# Fitting a helical minibinder to a mixed hydrophobic and charged surface

How can a small protein cover greasy side chains while also satisfying the charges beside them? This site on PTS sugar transporter subunit IIA from Anaerococcus poses that problem: isoleucines, leucines and methionines lie among histidines, tyrosines and acidic residues. We approach it with a helical binder of 63 residues.

The target sequence is: MLSDILFLERMSKVDKVNDWETAIEIATKPLIDDESVKSEYVNDMISSINKYGPYIVIDDYIAIPHAISEENVNKQSMSLLSIKEPVDLLGNPVKLFIVLAPEDRDSHMQSLAELSELLMDEEKKDIFINGSLEEINELIKKGA

The starting binder is: DRRRRRRRLLRRIIRFLARMVREDGGSDTERYAELARRLARRAFGDNAEEFLEEFEEALRRIR

Predicted starting complex, target first:
Amino acid sequence: MLSDILFLERMSKVDKVNDWETAIEIATKPLIDDESVKSEYVNDMISSINKYGPYIVIDDYIAIPHAISEENVNKQSMSLLSIKEPVDLLGNPVKLFIVLAPEDRDSHMQSLAELSELLMDEEKKDIFINGSLEEINELIKKGA
Amino acid sequence: DRRRRRRRLLRRIIRFLARMVREDGGSDTERYAELARRLARRAFGDNAEEFLEEFEEALRRIR
């Protein structure tokens, strides 16, 4: 269930960040604080984006940063940072950073399926991008 | 229009999924393909086949 790994305590909202690297760091902090990932996971994600380009931008305003890292992911988790002012990610404006931390090859498929189905709905997508953290959380708990 | 935006989103999700398959060493290809099929059918019904072909092509090109 998406709500088991992405919930309100793992969500943050800020008005502005200086760059996308800082956004990923801020988005990941709740997972570092609860020991779901090591702090080095931030660098794993940044390195992946620099190596492969902005493939993790899946729509206007939405990015899903991730990396394959057995050493730096302790358990399957997700976090979310909502930003009022768009941040440039290699030529793509982003307001929503959803960090994905897969523990193993199978652990993230159900949650990714649920997230993808929510984002395919235009009204629900708008809630993810522009809504309050409480609205986003309620949407995740209700499901697709 | 909304149909055009939905097609663009699905294509980006499909490419994202194909990349995850490659990063994962290919062991979950069928599970990612089933997710891609489910999303395409939900979005486009009987017209989903071109997106499924795009997913398979993306897998071949990424390695």
């Amino acid at each position: 269930m998406l709500s088991d790994i992405l919930f309100l305590e793992r969500m943050s909202k800020v008005d502005k960040v200086n760059d996308w690297e800082t956004a990923i760091e801020i988005a990941t902090k709740p997972l570092i604080d609860d020991e779901s990932v090591k702090s080095e996971y931030v660098n794993d994600m940044i390195s992946s984006i620099n190596k492969y380009g902005p493939y993790i931008v899946i729509d206007d305003y939405i990015a899903i940063p991730h990396a394959i890292s057995e050493e730096n992911v302790n358990k399957q988790s997700m976090s979310l940072l909502s930003i009022k002012e768009p941040v440039d990610l290699l030529g793509n404006p982003v307001k929503l950073f959803i960090v994905l931390a897969p523990e193993d090859r199978d652990s993230h498929m159900q949650s990714l399926a649920e997230l993808s189905e929510l984002l395919m709905d235009e009204e629900k997508k708008d809630i993810f991008i522009n809504g309050s953290l409480e609205e986003i959380n309620e949407l995740i708990k209700k499901g697709a | 229009d909304r149909r055009r935006r939905r097609r663009r989103l699905l294509r980006r999700i499909i490419r994202f999924l194909a990349r995850m398959v490659r990063e994962d060493g290919g062991s979950d290809t069928e599970r990612y393909a089933e997710l891609a099929r489910r999303l395409a059918r939900r979005a486009f019904g009987d017209n989903a086949e071109e997106f499924l072909e795009e997913f398979e092509e993306a897998l071949r090109r990424i390695r």

Every structure here is computed, and the effect of each mutation is inferred from the predicted interface rather than measured. Each round mutates the binder, starting from the best design so far.

## 1. Positions 12 and 16

Consider R to N at position 12 and F to N at position 16, both in helix 1. R12 rests on the target's I58, while F16 lies against its Y55, I56, I58, I64, H66 and L112. Does the pair raise, lower or preserve predicted binding?

It lowers it, and the starting design stays. The variant cannot be placed reliably on the target. Small, polar asparagines probably cover this largely hydrophobic patch poorly, though the two effects cannot be separated.

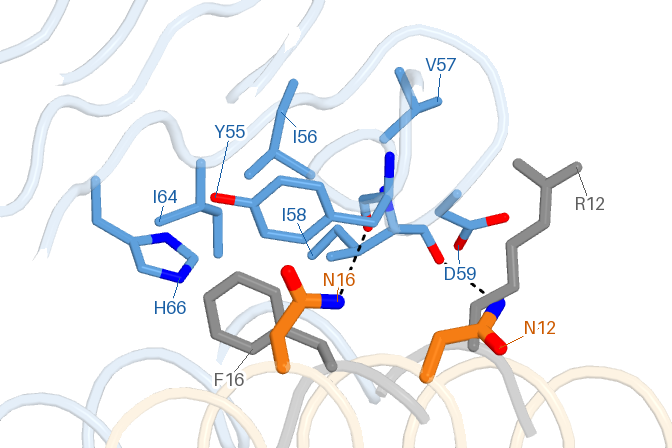
R to N at position 12 and F to N at position 16 (old side chains gray, new ones orange) are shown with target residues including Y55, I58, I64 and H66 (blue). These views use one predicted model apiece and draw its polar contacts as dashes; the text counts only contacts that most of the models share.

## 2. Positions 8 and 38

The binder's R8, in helix 1, grazes the target's D60, and R38, in helix 2, forms a salt bridge with the target's E117. Do R to L at position 8 and R to A at position 38 compromise predicted binding?

No, the variant roughly matches the starting design, which we keep. Neither new residue holds a lasting contact, and the binder's I13 leaves the target's M120. The salt bridge from position 38 seems dispensable, perhaps because the binder's R42 also pairs with that glutamate.

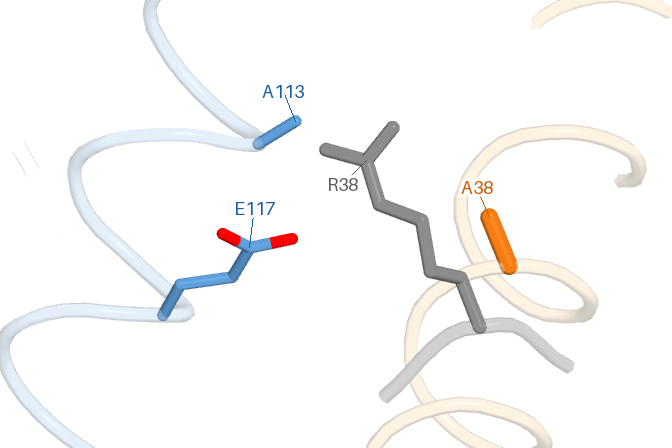
R to A at position 38 is shown beside the target's A113 and E117.

## 3. Positions 16 and 42

The binder's F16 spreads across the hydrophobic patch, and R42, in helix 2, pairs with the target's E117. How would binding shift with F to M at position 16 and R to K at position 42?

It is predicted to strengthen, and both mutations carry forward. M16 contacts the target's I64 and H66, while K42 leans on its E117. The binder's L9 gains the target's I58 and L119, I13 trades the target's M120 for S116, and E23 loses its hydrogen bonds to the target's Y55 and H66. Flexible methionine may let helix 1 settle differently, although lysine could also contribute.

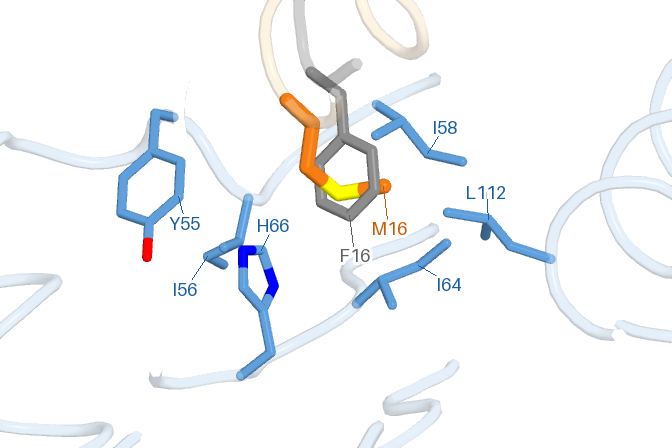
F to M at position 16 is shown among the target's Y55, I56, I58, I64, H66 and L112.

## 4. Positions 5 and 9

Early in helix 1, R5 forms a salt bridge with the target's E122, and L9 nestles among its I58, D59, L119 and M120. Do R to Q at position 5 and L to N at position 9 disrupt association?

Yes, predicted association suffers, and both are dropped. No dependable bound arrangement emerges. Removing a complementary charge and a hydrophobic contact together plausibly loosens this end of the helix.

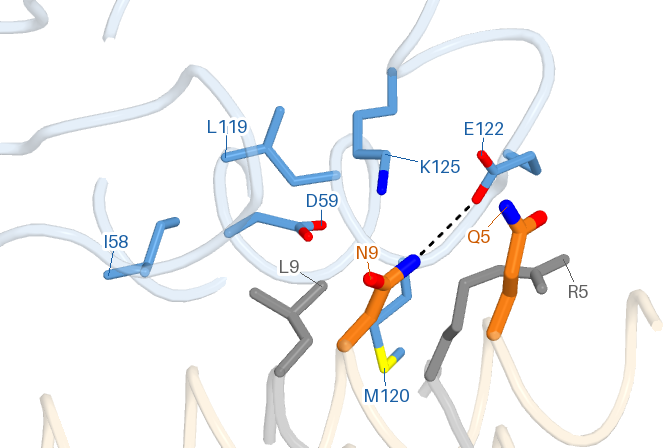
R to Q at position 5 and L to N at position 9 are shown near the target's I58, D59, M120 and E122.

## 5. Position 27

S27, in helix 2, only brushes the target's R105. After S to R at position 27, how well does the binder bind?

Better than before, by the prediction, so we keep the mutation. R27 just reaches the target's E70. The binder's E23 gains a hydrogen bond to the target's S48 and D24 meets the target's I68, while L17 eases off the target's L112. Attraction to the glutamate may help, but so light a contact is an incomplete explanation.

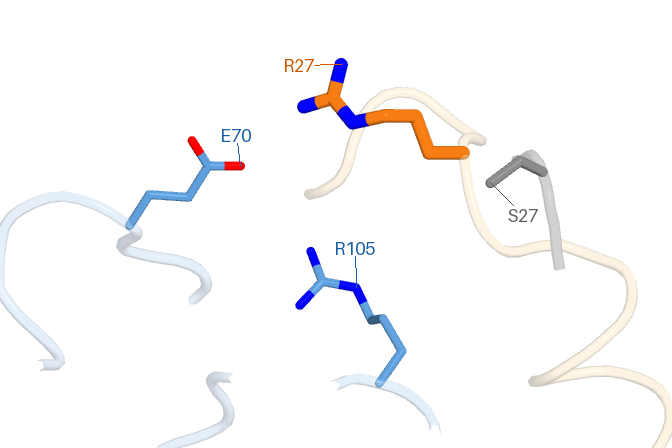
S to R at position 27 is shown with the target's E70 and R105.

## 6. Position 28

Consider D to T at position 28, where the helix 2 aspartate lies against the target's R105 and forms a salt bridge with it. Does predicted binding rise, fall or hold?

It falls, so D28 stays. Threonine still touches that arginine, and the binder's D24 moves onto it from the target's I68. The likely cost is the lost charge pair, which neutral threonine cannot replace.

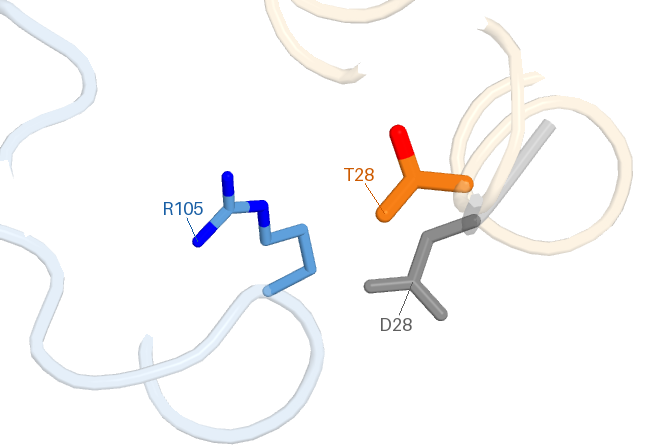
D to T at position 28 is shown beside the target's R105.

## 7. Positions 5, 13 and 38

The binder's R5 pairs with the target's E122, I13 touches the target's I58 and S116, and R38 reaches the target's Q110, A113 and E117. Do R to K at position 5, I to L at position 13 and R to H at position 38 compromise binding?

No, predicted binding is about level, and the best design so far is unchanged. On the target, K5 touches E122 without a salt bridge, L13 retains I58, and H38 hydrogen-bonds to E117. Each replacement seems to do enough of its predecessor's job.

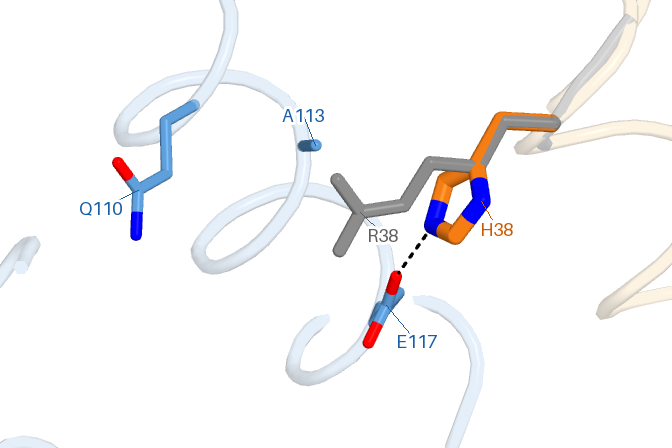
R to H at position 38 is shown with the target's Q110, A113 and E117.

## 8. Positions 16 and 19

In helix 1, M16 now contacts the target's I58, I64, H66 and L112, and R19 lies along its Y52 and Y55. How would binding shift with M to F at position 16 and R to I at position 19?

It is predicted to weaken, and neither is kept. I19 holds the same tyrosines, F16 spreads over the patch again, and E23 regains its hydrogen bonds to the target's Y55 and H66. However, the binder's L9 loses the target's I58 and L119, and R6 loses the target's M120. This partly reverses round 3, suggesting that the ring costs packing elsewhere along the helix, though I19 may share responsibility.

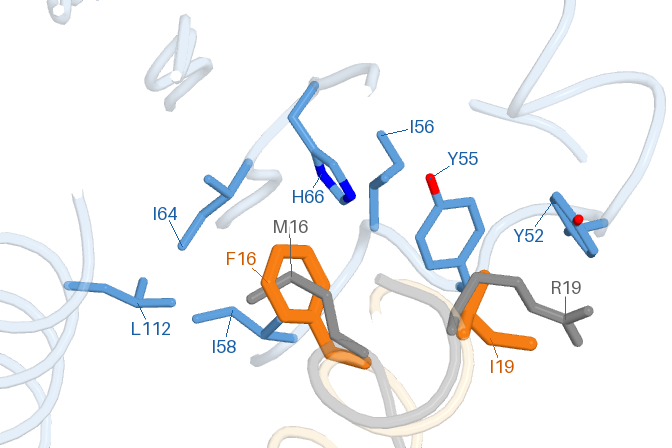
M to F at position 16 and R to I at position 19 are shown near the target's Y52, Y55, I64 and H66.

## 9. Positions 12 and 17

In helix 1, R12 rests on the target's I58, and L17 skims its L112. Do R to A at position 12 and L to M at position 17 disrupt association?

Yes, modelled association weakens, so we discard both. A12 still touches the target's I58 and M17 packs against its L112, but the binder's I13 loses I58. Poorer coverage of that target isoleucine may outweigh the new packing.

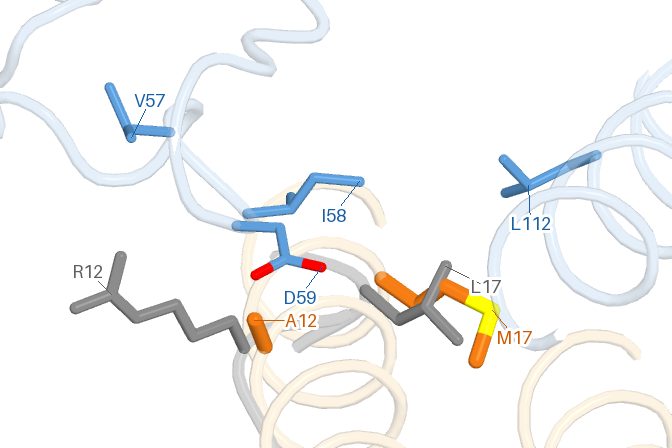
R to A at position 12 and L to M at position 17 are shown with the target's V57, I58, D59 and L112.

## 10. Positions 17 and 39

The binder's L17 skims the target's L112, while L39, in helix 2, sits against the target's S116 and M120. After L to Q at position 17 and L to W at position 39, how well does it bind?

Far less well in the prediction, and both leucines stay. The complex is too uncertain to read contacts from. Glutamine may bring polarity into a greasy region, and tryptophan may be too bulky for the space.

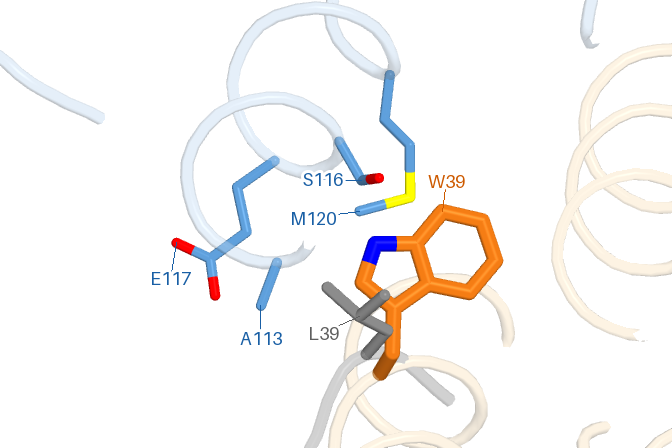
L to W at position 39 is shown with the target's A113, S116, E117 and M120.

## 11. Positions 9 and 38

Consider L to V at position 9 with R to H at position 38. L9 touches the target's I58, D59, L119 and M120, and R38 spans its Q110, A113 and E117. Does this raise, lower or preserve predicted binding?

It raises it, and both carry forward. V9 retains the target's D59 and M120, H38 hydrogen-bonds to its E117, and the binder's R2 gains a salt bridge to the target's E122. Histidine was part of the neutral round 7, which hints that the smaller valine matters, but neither mutation is tested alone.

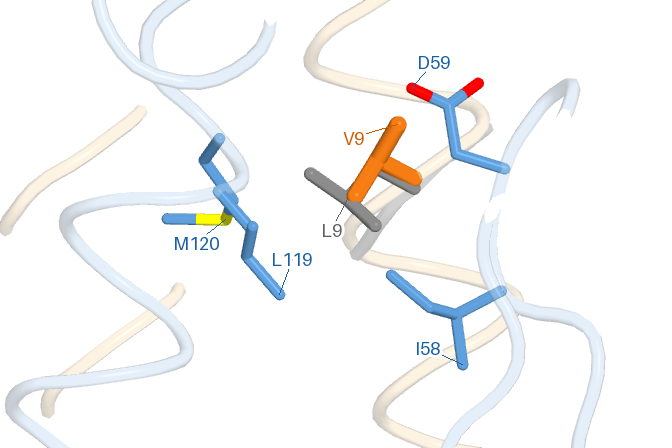
L to V at position 9 is shown among the target's I58, D59, L119 and M120.

## 12. Positions 6, 13 and 17

Along helix 1, R6 grazes the target's M120, I13 contacts its I58 and S116, and L17 hardly reaches its L112. Do R to A at position 6, I to L at position 13 and L to F at position 17 compromise binding?

No, they bring a predicted improvement, and all are kept. A6 remains peripheral, L13 adds the target's M120, and F17 settles onto its L112. The binder's E23 gains a hydrogen bond to the target's Y52, while R2 loses its salt bridge. Fuller hydrophobic packing is a plausible reason for the joint gain.

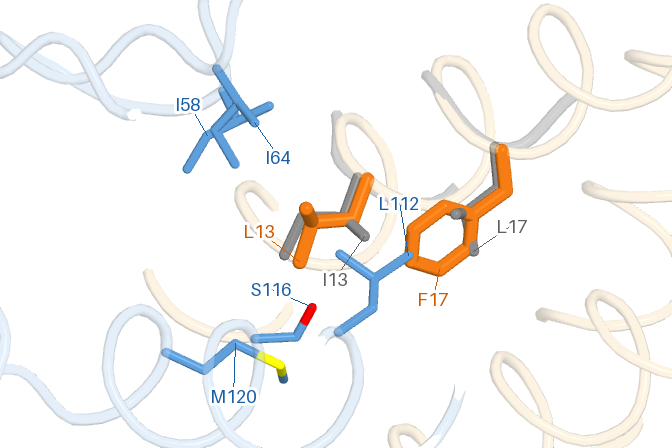
I to L at position 13 and L to F at position 17 are shown with the target's I58, I64, L112, S116 and M120.

## 13. Position 31

R31, in helix 2, lies against the target's M109. How would binding shift with R to S at position 31?

It is not predicted to shift appreciably, and R31 stays. Serine touches the same methionine, suggesting that neither arginine's length nor its charge is needed here.

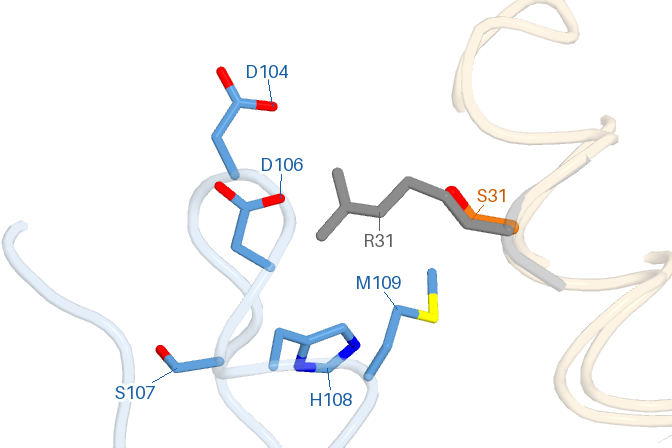
R to S at position 31 is shown near the target's D106, H108 and M109.

## 14. Positions 15 and 62

Neither R15 in helix 1 nor I62 in helix 3 makes lasting contact with the target. Do R to V at position 15 and I to Q at position 62 disrupt association?

No, association is predicted to improve, and both join the best design so far. The new residues also stay clear of the target, so contacts do not explain the gain. An effect on the binder's own fold is possible.

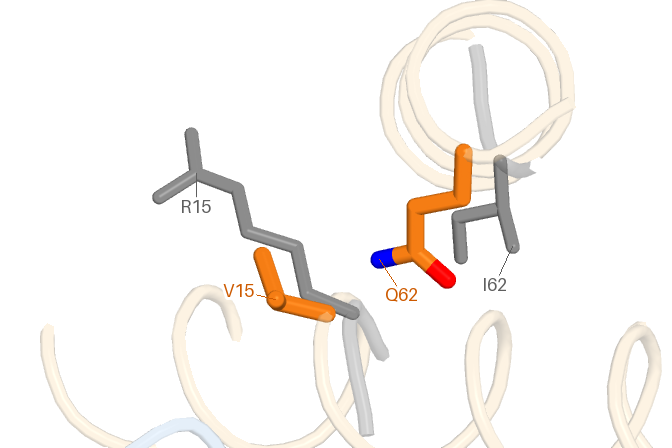
R to V at position 15 and I to Q at position 62 are shown, with no target residue close enough to draw.

## 15. Positions 10, 32 and 42

The binder's L10 touches the target's M120, Y32 hydrogen-bonds to the target's H108 and rests on its M109, and K42 pairs with the target's E117. After L to Y at position 10, Y to V at position 32 and K to E at position 42, how well does it bind?

Much less well, by the prediction, and none is retained. No trustworthy placement emerges. Each mutation could hurt: tyrosine adds bulk, valine cannot make the side-chain hydrogen bond, and glutamate would face another negative charge.

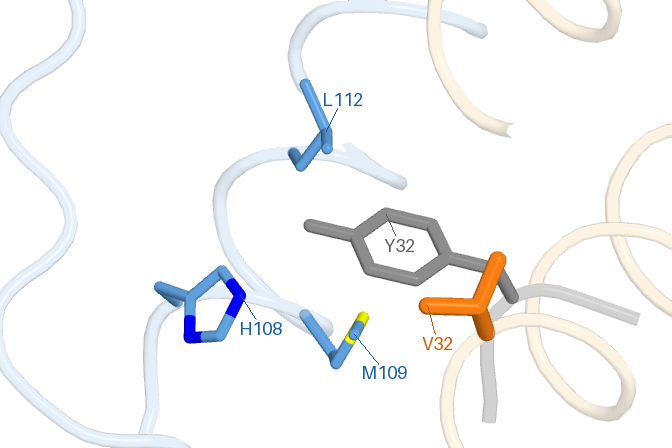
Y to V at position 32 is shown with the target's H108, M109 and L112, with the variant laid onto the earlier design's pose.

## 16. Positions 23, 24 and 31

Consider E to D at position 23, D to S at position 24 and R to S at position 31. E23 hydrogen-bonds to the target's Y52, both acids touch its I68, and R31 meets its M109. Is predicted binding raised, lowered or preserved?

It is roughly preserved, and we adopt nothing. D23 and S31 maintain the old contacts, while S24 only brushes the target's I68. The binder's R19 gains a hydrogen bond to the target's Y52 and M20 reaches the target's P102, but D28 approaches the target's like-charged D106. Gains and losses may cancel.

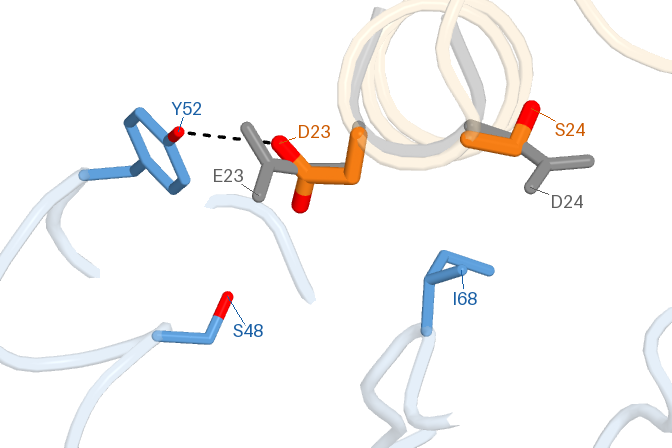
E to D at position 23 and D to S at position 24 are shown with the target's S48, Y52 and I68.

## 17. Positions 31, 33 and 48

The binder's R31 touches the target's M109, whereas A33 in helix 2 and A48 in helix 3 have no persistent target partner. How would binding shift with R to S at position 31, A to K at position 33 and A to P at position 48?

It is predicted to weaken sharply, and all are dropped. S31 keeps its contact, and K33 and P48 gain none. The binder's R5 loses a salt bridge to the target's D59 and hydrogen bonds to the backbone of its L119 and M120. The binder's M20 gains the target's L100, but D24 nears the target's like-charged E70. Since S31 is tolerated in rounds 13 and 16, suspicion falls on the lysine or on proline, which often breaks helices.

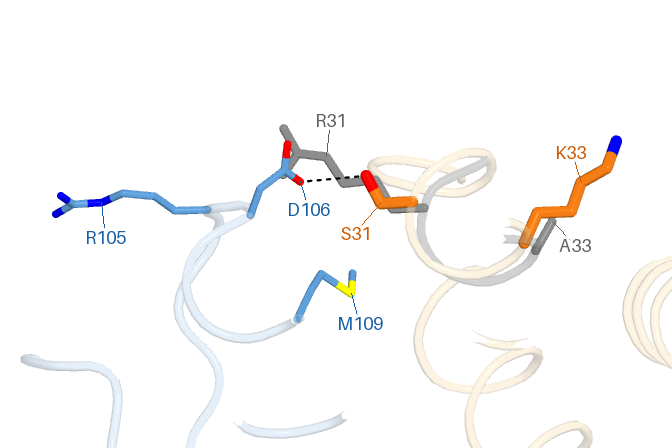
R to S at position 31 and A to K at position 33 are shown with the target's R105, D106 and M109.

## 18. Position 36

A36, in helix 2, has no regular contact with the target. Does A to V at position 36 disrupt predicted binding?

Yes, it weakens it, so alanine stays. Valine makes no stable target contact either, yet the binder's L13 loses the target's S116. The larger, branched side chain may disturb how the binder's helices fit together.

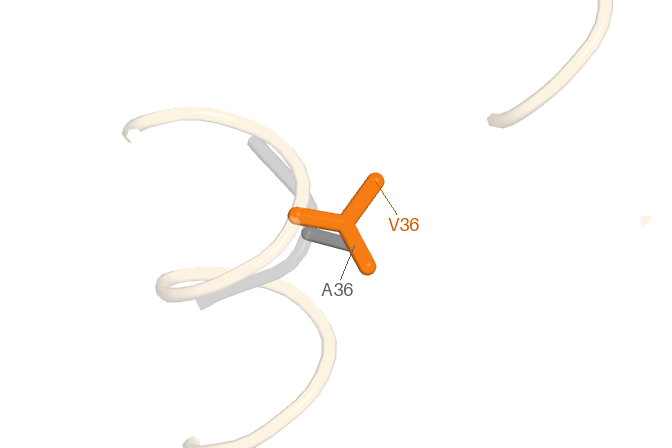
A to V at position 36 is shown, with no target residue near enough to draw.

## What this target wants from a binder

The best design overall comes from round 14 and combines the mutations of rounds 3, 5, 11, 12 and 14. Its interface is modelled with confidence, and its predicted binding is far better than that of the starting design.

Its sequence is: DRRRRARRVLRRLIVMFARMVREDGGRDTERYAELARHLARKAFGDNAEEFLEEFEEALRRQR

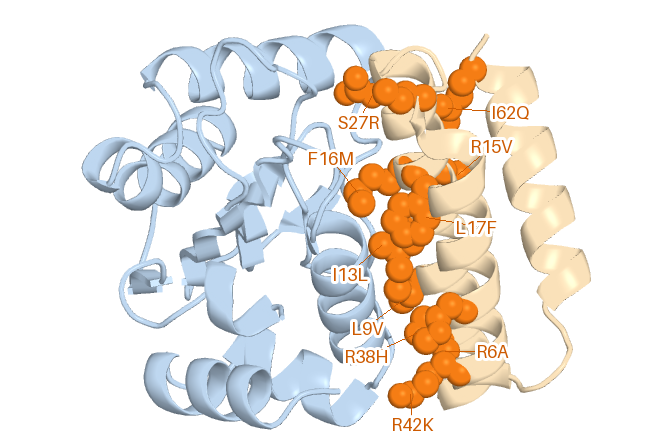
The whole final complex is shown with the target pale blue, the binder pale orange and the side chains that differ from the start as orange spheres.

The predictions favor a hydrophobic face on helix 1. The binder's V9, L10 and L13 gather around the target's M120, R12 and L13 cover the target's I58, M16 and M20 meet the target's H66, and F17 covers the target's L112. Fit appears to matter more than size: the favored combinations have smaller residues at positions 9 and 16 but a larger one at 17. From helix 2, L35 and L39 extend this packing, and Y32 hydrogen-bonds to the target's H108.

Around that face, the predictions favor positive partners for the target's acids: R5 and R8 for its D59, R27 for its E70, and K42 for its E117, which also hydrogen-bonds to the binder's H38. Aspartate is preferred to threonine at position 28, while binder positions 23, 24, 31 and 38 accept the alternatives tried.

The predictions disfavor combinations that put polar amides on the hydrophobic face, bulky aromatics at positions 10 or 39, an acid opposite the target's E117, or proline in helix 3, although none of these is tested in isolation. Away from the interface, they favor keeping position 36 as small as alanine.